This site asks a binder to hold an extended loop and the neighbouring strands, where small hydrophobic side chains lie among arginines and lysines. The target is a putative KH-domain RNA-binding protein from Archaeoglobales, possibly a ribosomal protein, and the binder is a nanobody. All structures and binding effects here came from computation, not measurement.

Target sequence: MRKSLPERISTINIGKNGLTENVIKEINFQLEKRGVVKVKLLRSFRESTGRDRKELAREVEKNINGRLVSLRGMVLTFVK

Starting nanobody: EVQLVESGGGLVQAGGSLRLSCAASGFTGEILARTWYRQAPGKEREWVAAISFNGGTNYADSVKGRFTISRDNSKNTVYLQMNSLKPEDTAVYYCNVVVEDSSGESLQYWGQGTQVTVSS

Predicted structure:
Amino acid sequence: MRKSLPERISTINIGKNGLTENVIKEINFQLEKRGVVKVKLLRSFRESTGRDRKELAREVEKNINGRLVSLRGMVLTFVK
Amino acid sequence: EVQLVESGGGLVQAGGSLRLSCAASGFTGEILARTWYRQAPGKEREWVAAISFNGGTNYADSVKGRFTISRDNSKNTVYLQMNSLKPEDTAVYYCNVVVEDSSGESLQYWGQGTQVTVSS
């Protein structure tokens, strides 16, 4: 078989409640399960912190068991 | 149909070099990242290197300075140049692509793998 089958990637939203313990756990669960996860920085989160997307991306990366490999718009892609 | 085909693996003595290729075809969406992983027998698959849609590169600490990821977008191909190879680099190396397809769905695809064996 030469055909590659797709696997769905979960996208976890971070809203106005921010990077909570439950959000961190869910991100880490998806990293463990799939090896990759997308994280979307919702407008409510960005506006509540006043930080730019690169600062927020670094903050998420520091709190999870993954590495940032893509930042496009407000969507981050992390790999385990 | 989507296909990822790895090539360039083989048997090499410690200190040697190999260049892996991963040719991609059949994608209709937007490629967000292209990644190399590896898996040794009895171990979990581990991330090795990634190149993002805008060309940014990232490496696992264990390969930084020895491996270089690069791409040729005209051929939809990503490369992994592996220098100063060590026996602990022995693994099946997998190409991975993260895409957003035309329907907006986020997907990852895996190649079949290419064996790299580094003898002491």
């Amino acid at each position: 078989m030469r055909k590659s089958l797709p696997e769905r990637i979960s996208t976890i939203n971070i809203g106005k409640n921010g990077l909570t313990e439950n959000v961190i756990k869910e991100i880490n669960f998806q990293l463990e399960k799939r090896g990759v996860v997308k994280v979307k920085l919702l407008r409510s989160f960005r506006e509540s912190t006043g930080r730019d997307r690169k600062e927020l991306a670094r903050e998420v990366e520091k709190n999870i068991n993954g590495r940032l490999v893509s930042l496009r718009g407000m969507v981050l892609t992390f790999v385990k | 149909e989507v296909q990822l085909v790895e090539s360039g693996g083989g048997l090499v003595q410690a200190g040697g070099s190999l260049r892996l290729s991963c040719a991609a075809s059949g994608f209709t969406g937007e490629i967000l990242a292209r990644t190399w992983y590896r898996q040794a027998p009895g171990k979990e698959r581990e991330w090795v290197a990634a190149i993002s849609f805008n060309g940014g590169t990232n490496y696992a600490d264990s390969v930084k300075g020895r491996f270089t990821i690069s791409r040729d977008n005209s051929k939809n191909t990503v490369y992994l140049q592996m220098n100063s190879l060590k026996p602990e680099d022995t693994a099946v190396y997998y190409c991975n692509v993260v895409v957003e397809d035309s329907s907006g769905e986020s997907l990852q695809y895996w190649g079949q793998g290419t064996q790299v064996t580094v003898s002491s």

Numbering is sequential along each chain and follows no antibody scheme. At the start, CDR3 ran along the target's S4 to I9 loop, while CDR1 and CDR2 faced the region around V69. Each candidate was compared with its parent, the best design up to that point.

E30T in CDR1 is worth a look, because it didn't appreciably move predicted binding. The glutamate had formed a salt bridge with target R72, whereas threonine only rested against that arginine. The charge pair appeared dispensable, and the starting design remained the parent.

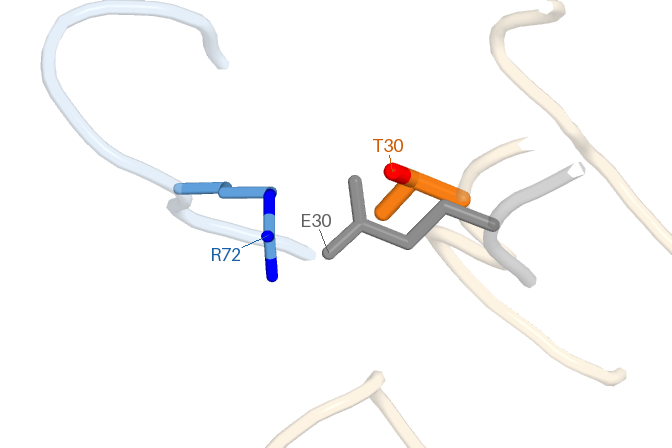
E30T beside target R72, with the old side chain in gray, the new one in orange and target residues in blue. Here and below, any dashes link polar atoms that lie close in one sampled model; the text follows the consensus of the predictions, so the two can differ.

When introduced into CDR3, Y109F had essentially no effect on modelled binding. Both rings lay against target S4, L5 and P6, suggesting that the hydroxyl added little. Binder Y37 lost its hydrogen bond to the backbone of target G35, and the substitution was not kept.

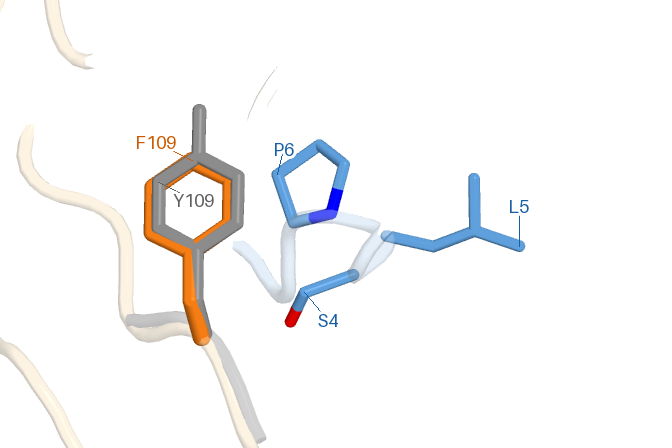
Y109F with target S4, L5 and P6.

Once Q108R was made in CDR3, the predicted interaction was strengthened. Arginine kept the hydrogen bonds to the backbones of target E7 and R34, and turned a side-chain hydrogen bond with E7 into a salt bridge, despite lying near the positive R34. The pose also shifted, bringing binder L32 against target V69, S70 and T77, so the gain may not have been purely local. This candidate became the parent.

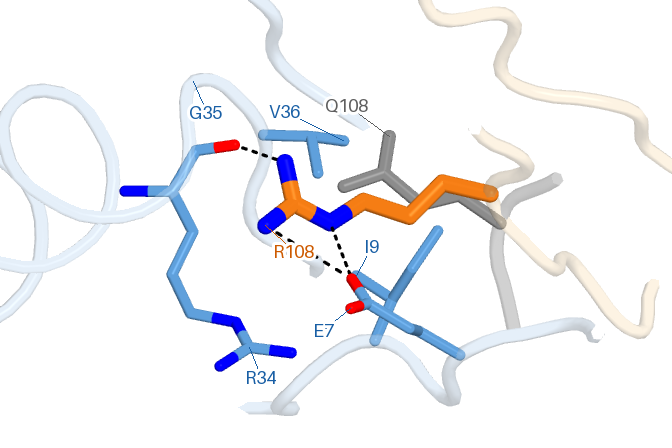
Q108R with target E7, I9, R34, G35 and V36.

The thing to know about S106V in CDR3 is that it strengthened the computed interaction. Serine's hydrogen bond to target K38 gave way to packing against I9 and K38, and binder E105 gained a salt bridge with target R8. Valine plausibly suited both the extended backbone and the nonpolar parts of these neighbours. It was carried forward.

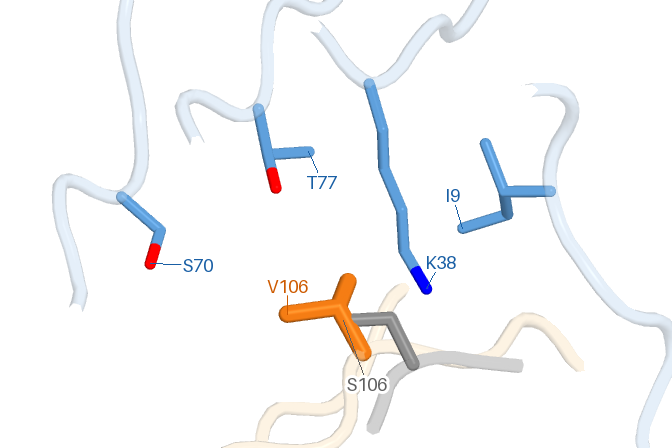
S106V with target I9, K38, S70 and T77.

E100W in CDR3 deserves a look, because it left this parent's predicted binding about level. Tryptophan leaned on target R72, giving up a salt bridge to it and a hydrogen bond to S70. Binder E30 picked up a salt bridge with R72, which may have compensated. The parent kept E100.

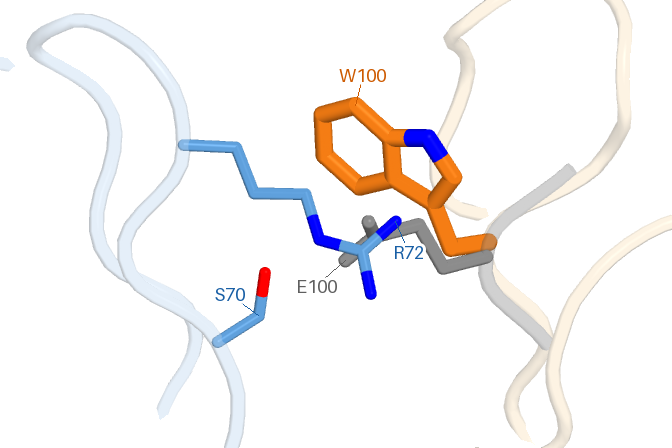
E100W with target S70 and R72.

When introduced into CDR1, L32Y severely impaired modelled binding. Tyrosine touched target V69 and S70 just as leucine had, so the contacts did not explain the drop. The larger, more polar side chain may have fitted poorly against the strand, and it was discarded.

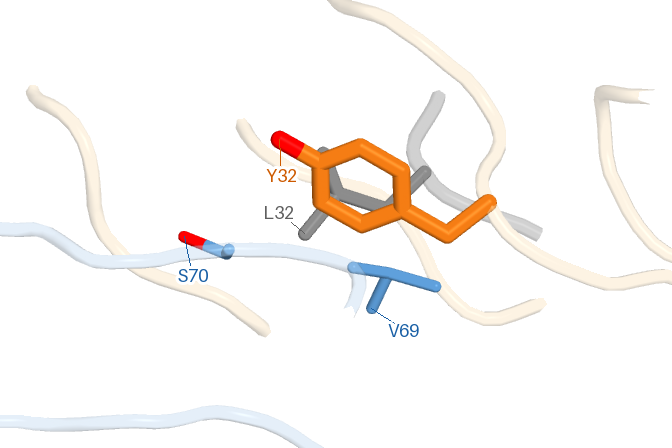
L32Y with target V69 and S70.

Once L107K/Y109S was made in CDR3, the predicted interaction was badly undermined. Leucine had covered target P6 and R8, and tyrosine S4, L5 and P6, but this candidate could not be placed reliably on the target. Lost nonpolar surface and a positive charge near R8 were both possible causes, with neither substitution separable from the other. The pair was dropped.

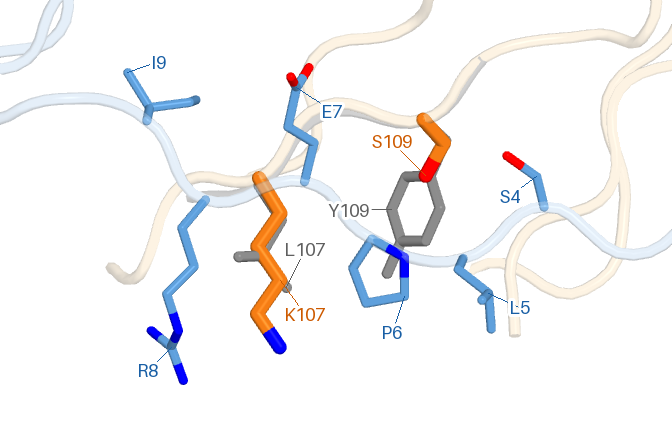
L107K/Y109S laid onto the parent's pose, with target S4, L5, P6, E7, R8 and I9.

The thing to know about G56A in CDR2 is that it left the computed interaction much as it was. The added methyl group met target R67, which glycine had only grazed, while binder E1 lost its salt bridge to target K3. The parent stayed unchanged.

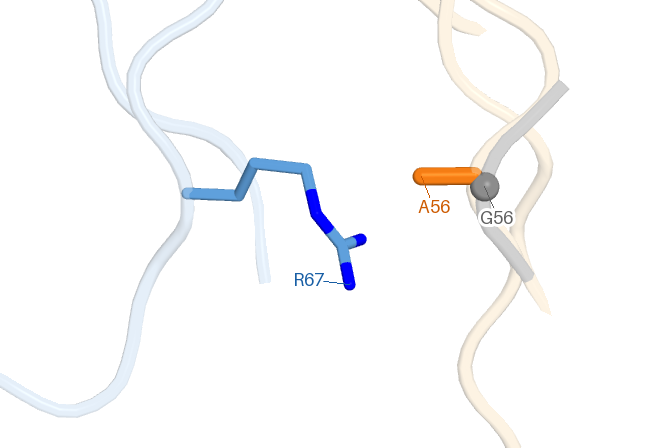
G56A with target R67.

R108F is worth a look, because it impaired predicted binding. Phenylalanine kept the backbone pairing with target E7 and the packing against I9 and V36, but lost the E7 salt bridge and the hydrogen bond to the R34 backbone. A rigid ring seemed a poor match for this partly charged spot, so arginine stayed.

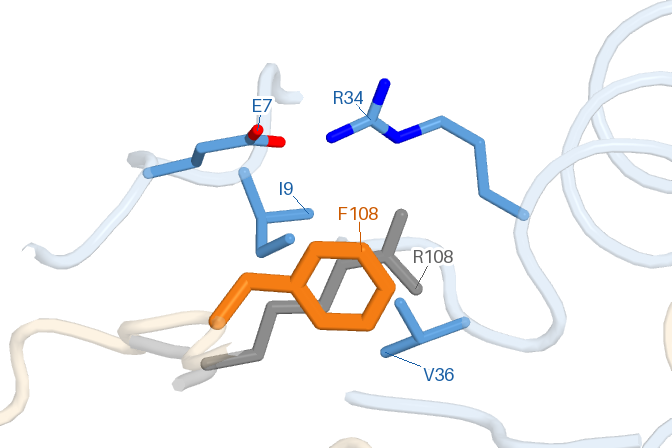
R108F with target E7, I9, R34 and V36.

When introduced into CDR3, L107Y improved modelled binding. Tyrosine retained leucine's contacts with target P6 and R8 and also reached E7. Nearby, the backbones of binder G104 and V106 gained hydrogen bonds to target K38 and I9, respectively, suggesting that the broad ring helped seat CDR3 along the loop. This became the new parent.

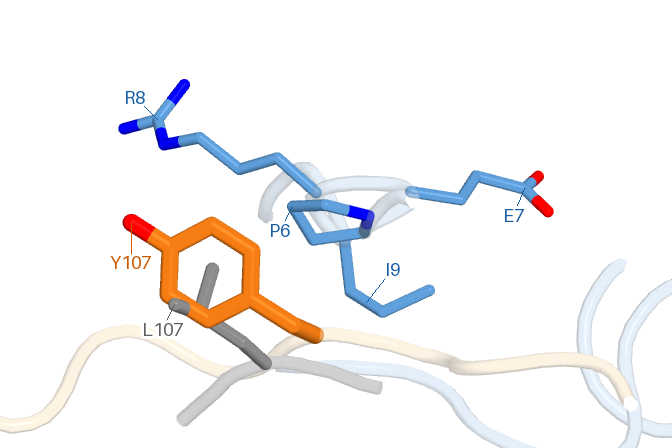
L107Y with target P6, E7, R8 and I9.

Once F53W/V98L was made, the predicted interaction stayed about as in the parent. In CDR2, tryptophan added a hydrogen bond to the backbone of target V69, and in CDR3, leucine reached target I9 as well as V36. The newly gained backbone hydrogen bonds of binder G104 and V106 disappeared, perhaps cancelling any benefit. Neither substitution was kept.

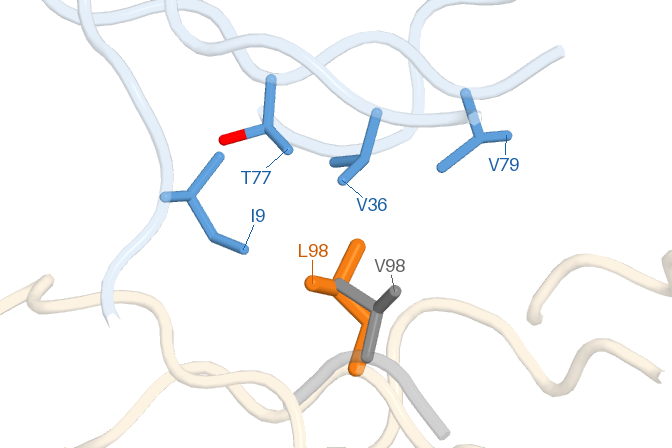
V98L with target I9, V36, T77 and V79.

The thing to know about R108H is that it weakened the computed interaction. Histidine preserved the hydrogen bonds to the backbones of target E7 and R34 but lost the E7 salt bridge. As with phenylalanine, a ring apparently offered too little in exchange, and the parent stood.

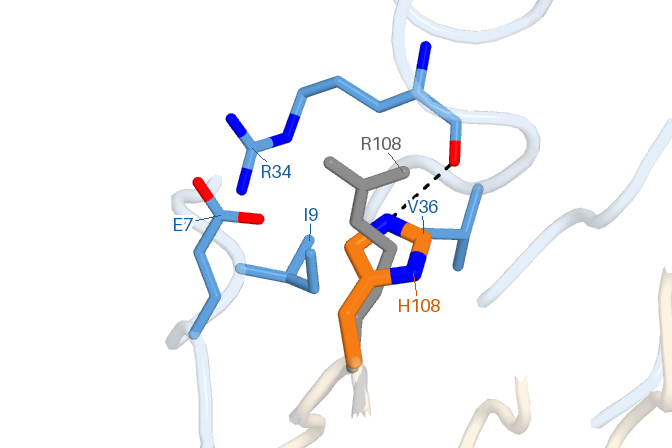
R108H with target E7, I9, R34 and V36.

S52T/R108S merits a look, because it improved predicted binding. In CDR2, threonine settled against target V69, which serine had hardly reached. At position 108, serine kept only the backbone pairing with target E7, shedding both the salt bridge and the like-charge approach to R34, while binder Y37 regained its hydrogen bond to the target G35 backbone. The salt bridge was evidently not essential, although neither substitution could be credited alone. Both were carried forward.

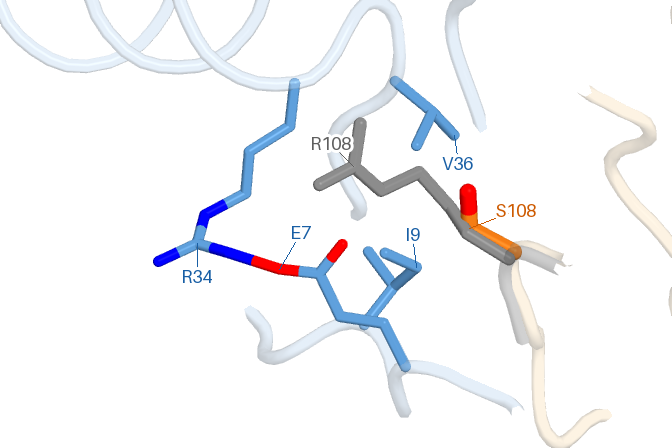
R108S with target E7, I9, R34 and V36.

When introduced into this parent, Y109Q impaired modelled binding. Glutamine still touched target S4 and P6 and added a hydrogen bond to the S4 backbone. However, binder V2 and G104 lost hydrogen bonds to target S4 and K38, and binder Y107 lost its packing against R8. Since phenylalanine had been tolerated, the ring probably helped organize this stretch. Tyrosine stayed.

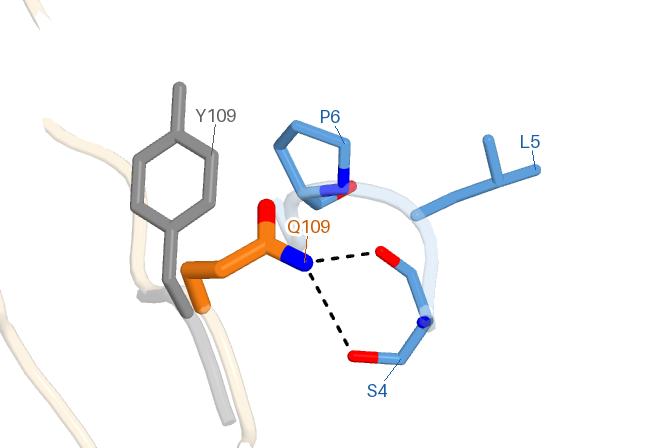
Y109Q with target S4, L5 and P6.

Once V106K was made, the predicted interaction was roughly preserved. Lysine lost valine's packing and backbone pairing with target I9, kept contact with K38 and T77, and formed a hydrogen bond to S70 near the positive R72. These changes seemed to balance out, and valine was retained.

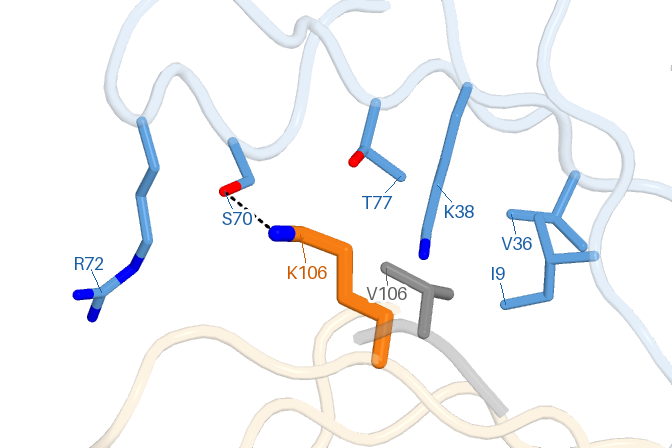
V106K with target I9, V36, K38, S70, R72 and T77.

The thing to know about E100W, tried again on this later parent, is that it greatly weakened the computed interaction. The hydrogen bond to target S70 and salt bridge to R72 were lost again, but binder E30 gained no replacement bridge. Binder S102 and G104 also lost backbone hydrogen bonds to target R72 and K38. The interface had apparently come to depend on the glutamate, which was kept.

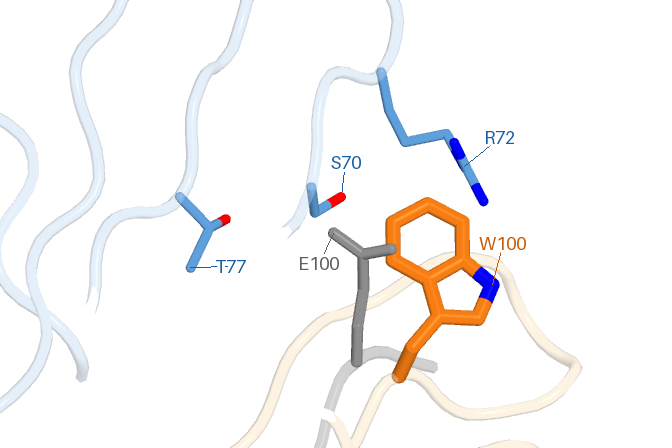
E100W with target S70, R72 and T77.

F53W alone is worth a look, because it made little difference to predicted binding. Either ring lay against target V69, and tryptophan's extra hydrogen bond to that residue's backbone brought no clear advantage. The parent kept phenylalanine.

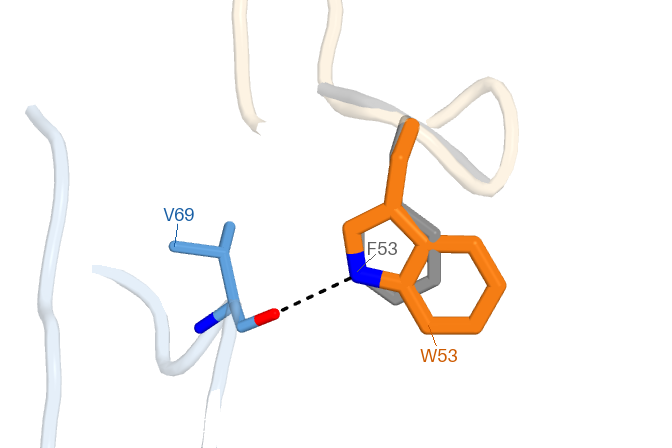
F53W with target V69.

The best design overall carried S52T/S106V/L107Y/Q108S. Its predicted binding was far better than the starting design's, and its interface was modelled with confidence.

Final sequence: EVQLVESGGGLVQAGGSLRLSCAASGFTGEILARTWYRQAPGKEREWVAAITFNGGTNYADSVKGRFTISRDNSKNTVYLQMNSLKPEDTAVYYCNVVVEDSSGEVYSYWGQGTQVTVSS

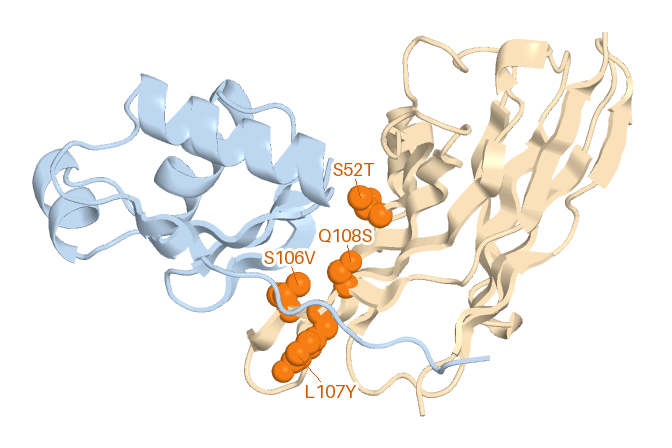
The whole final complex, with the target in pale blue, the binder in pale orange and side chains that differ from the start as orange spheres.

For this target, the predictions favored a CDR3 that paired its backbone with the target's N-terminal loop, through binder positions 106 and 108 to target I9 and E7, with framework V2 and W110 holding S4. They favored tyrosine at 107 over target P6 and R8, and an aromatic ring at 109 over S4 and P6. At 106, valine beat serine, and lysine was tolerated. At 108, a small serine did best when accompanied by threonine at 52 against target V69. Across the strands, the preferred binder had leucine at 32 and a glutamate at 100 to engage target S70 and R72.

The models disfavored phenylalanine or histidine at 108, tyrosine at 32, glutamine at 109 and the polar pair L107K/Y109S, while extra bulk at 53 or 56 bought nothing. They also argued against tryptophan at 100, which was harmless in one parent and very costly in a later one.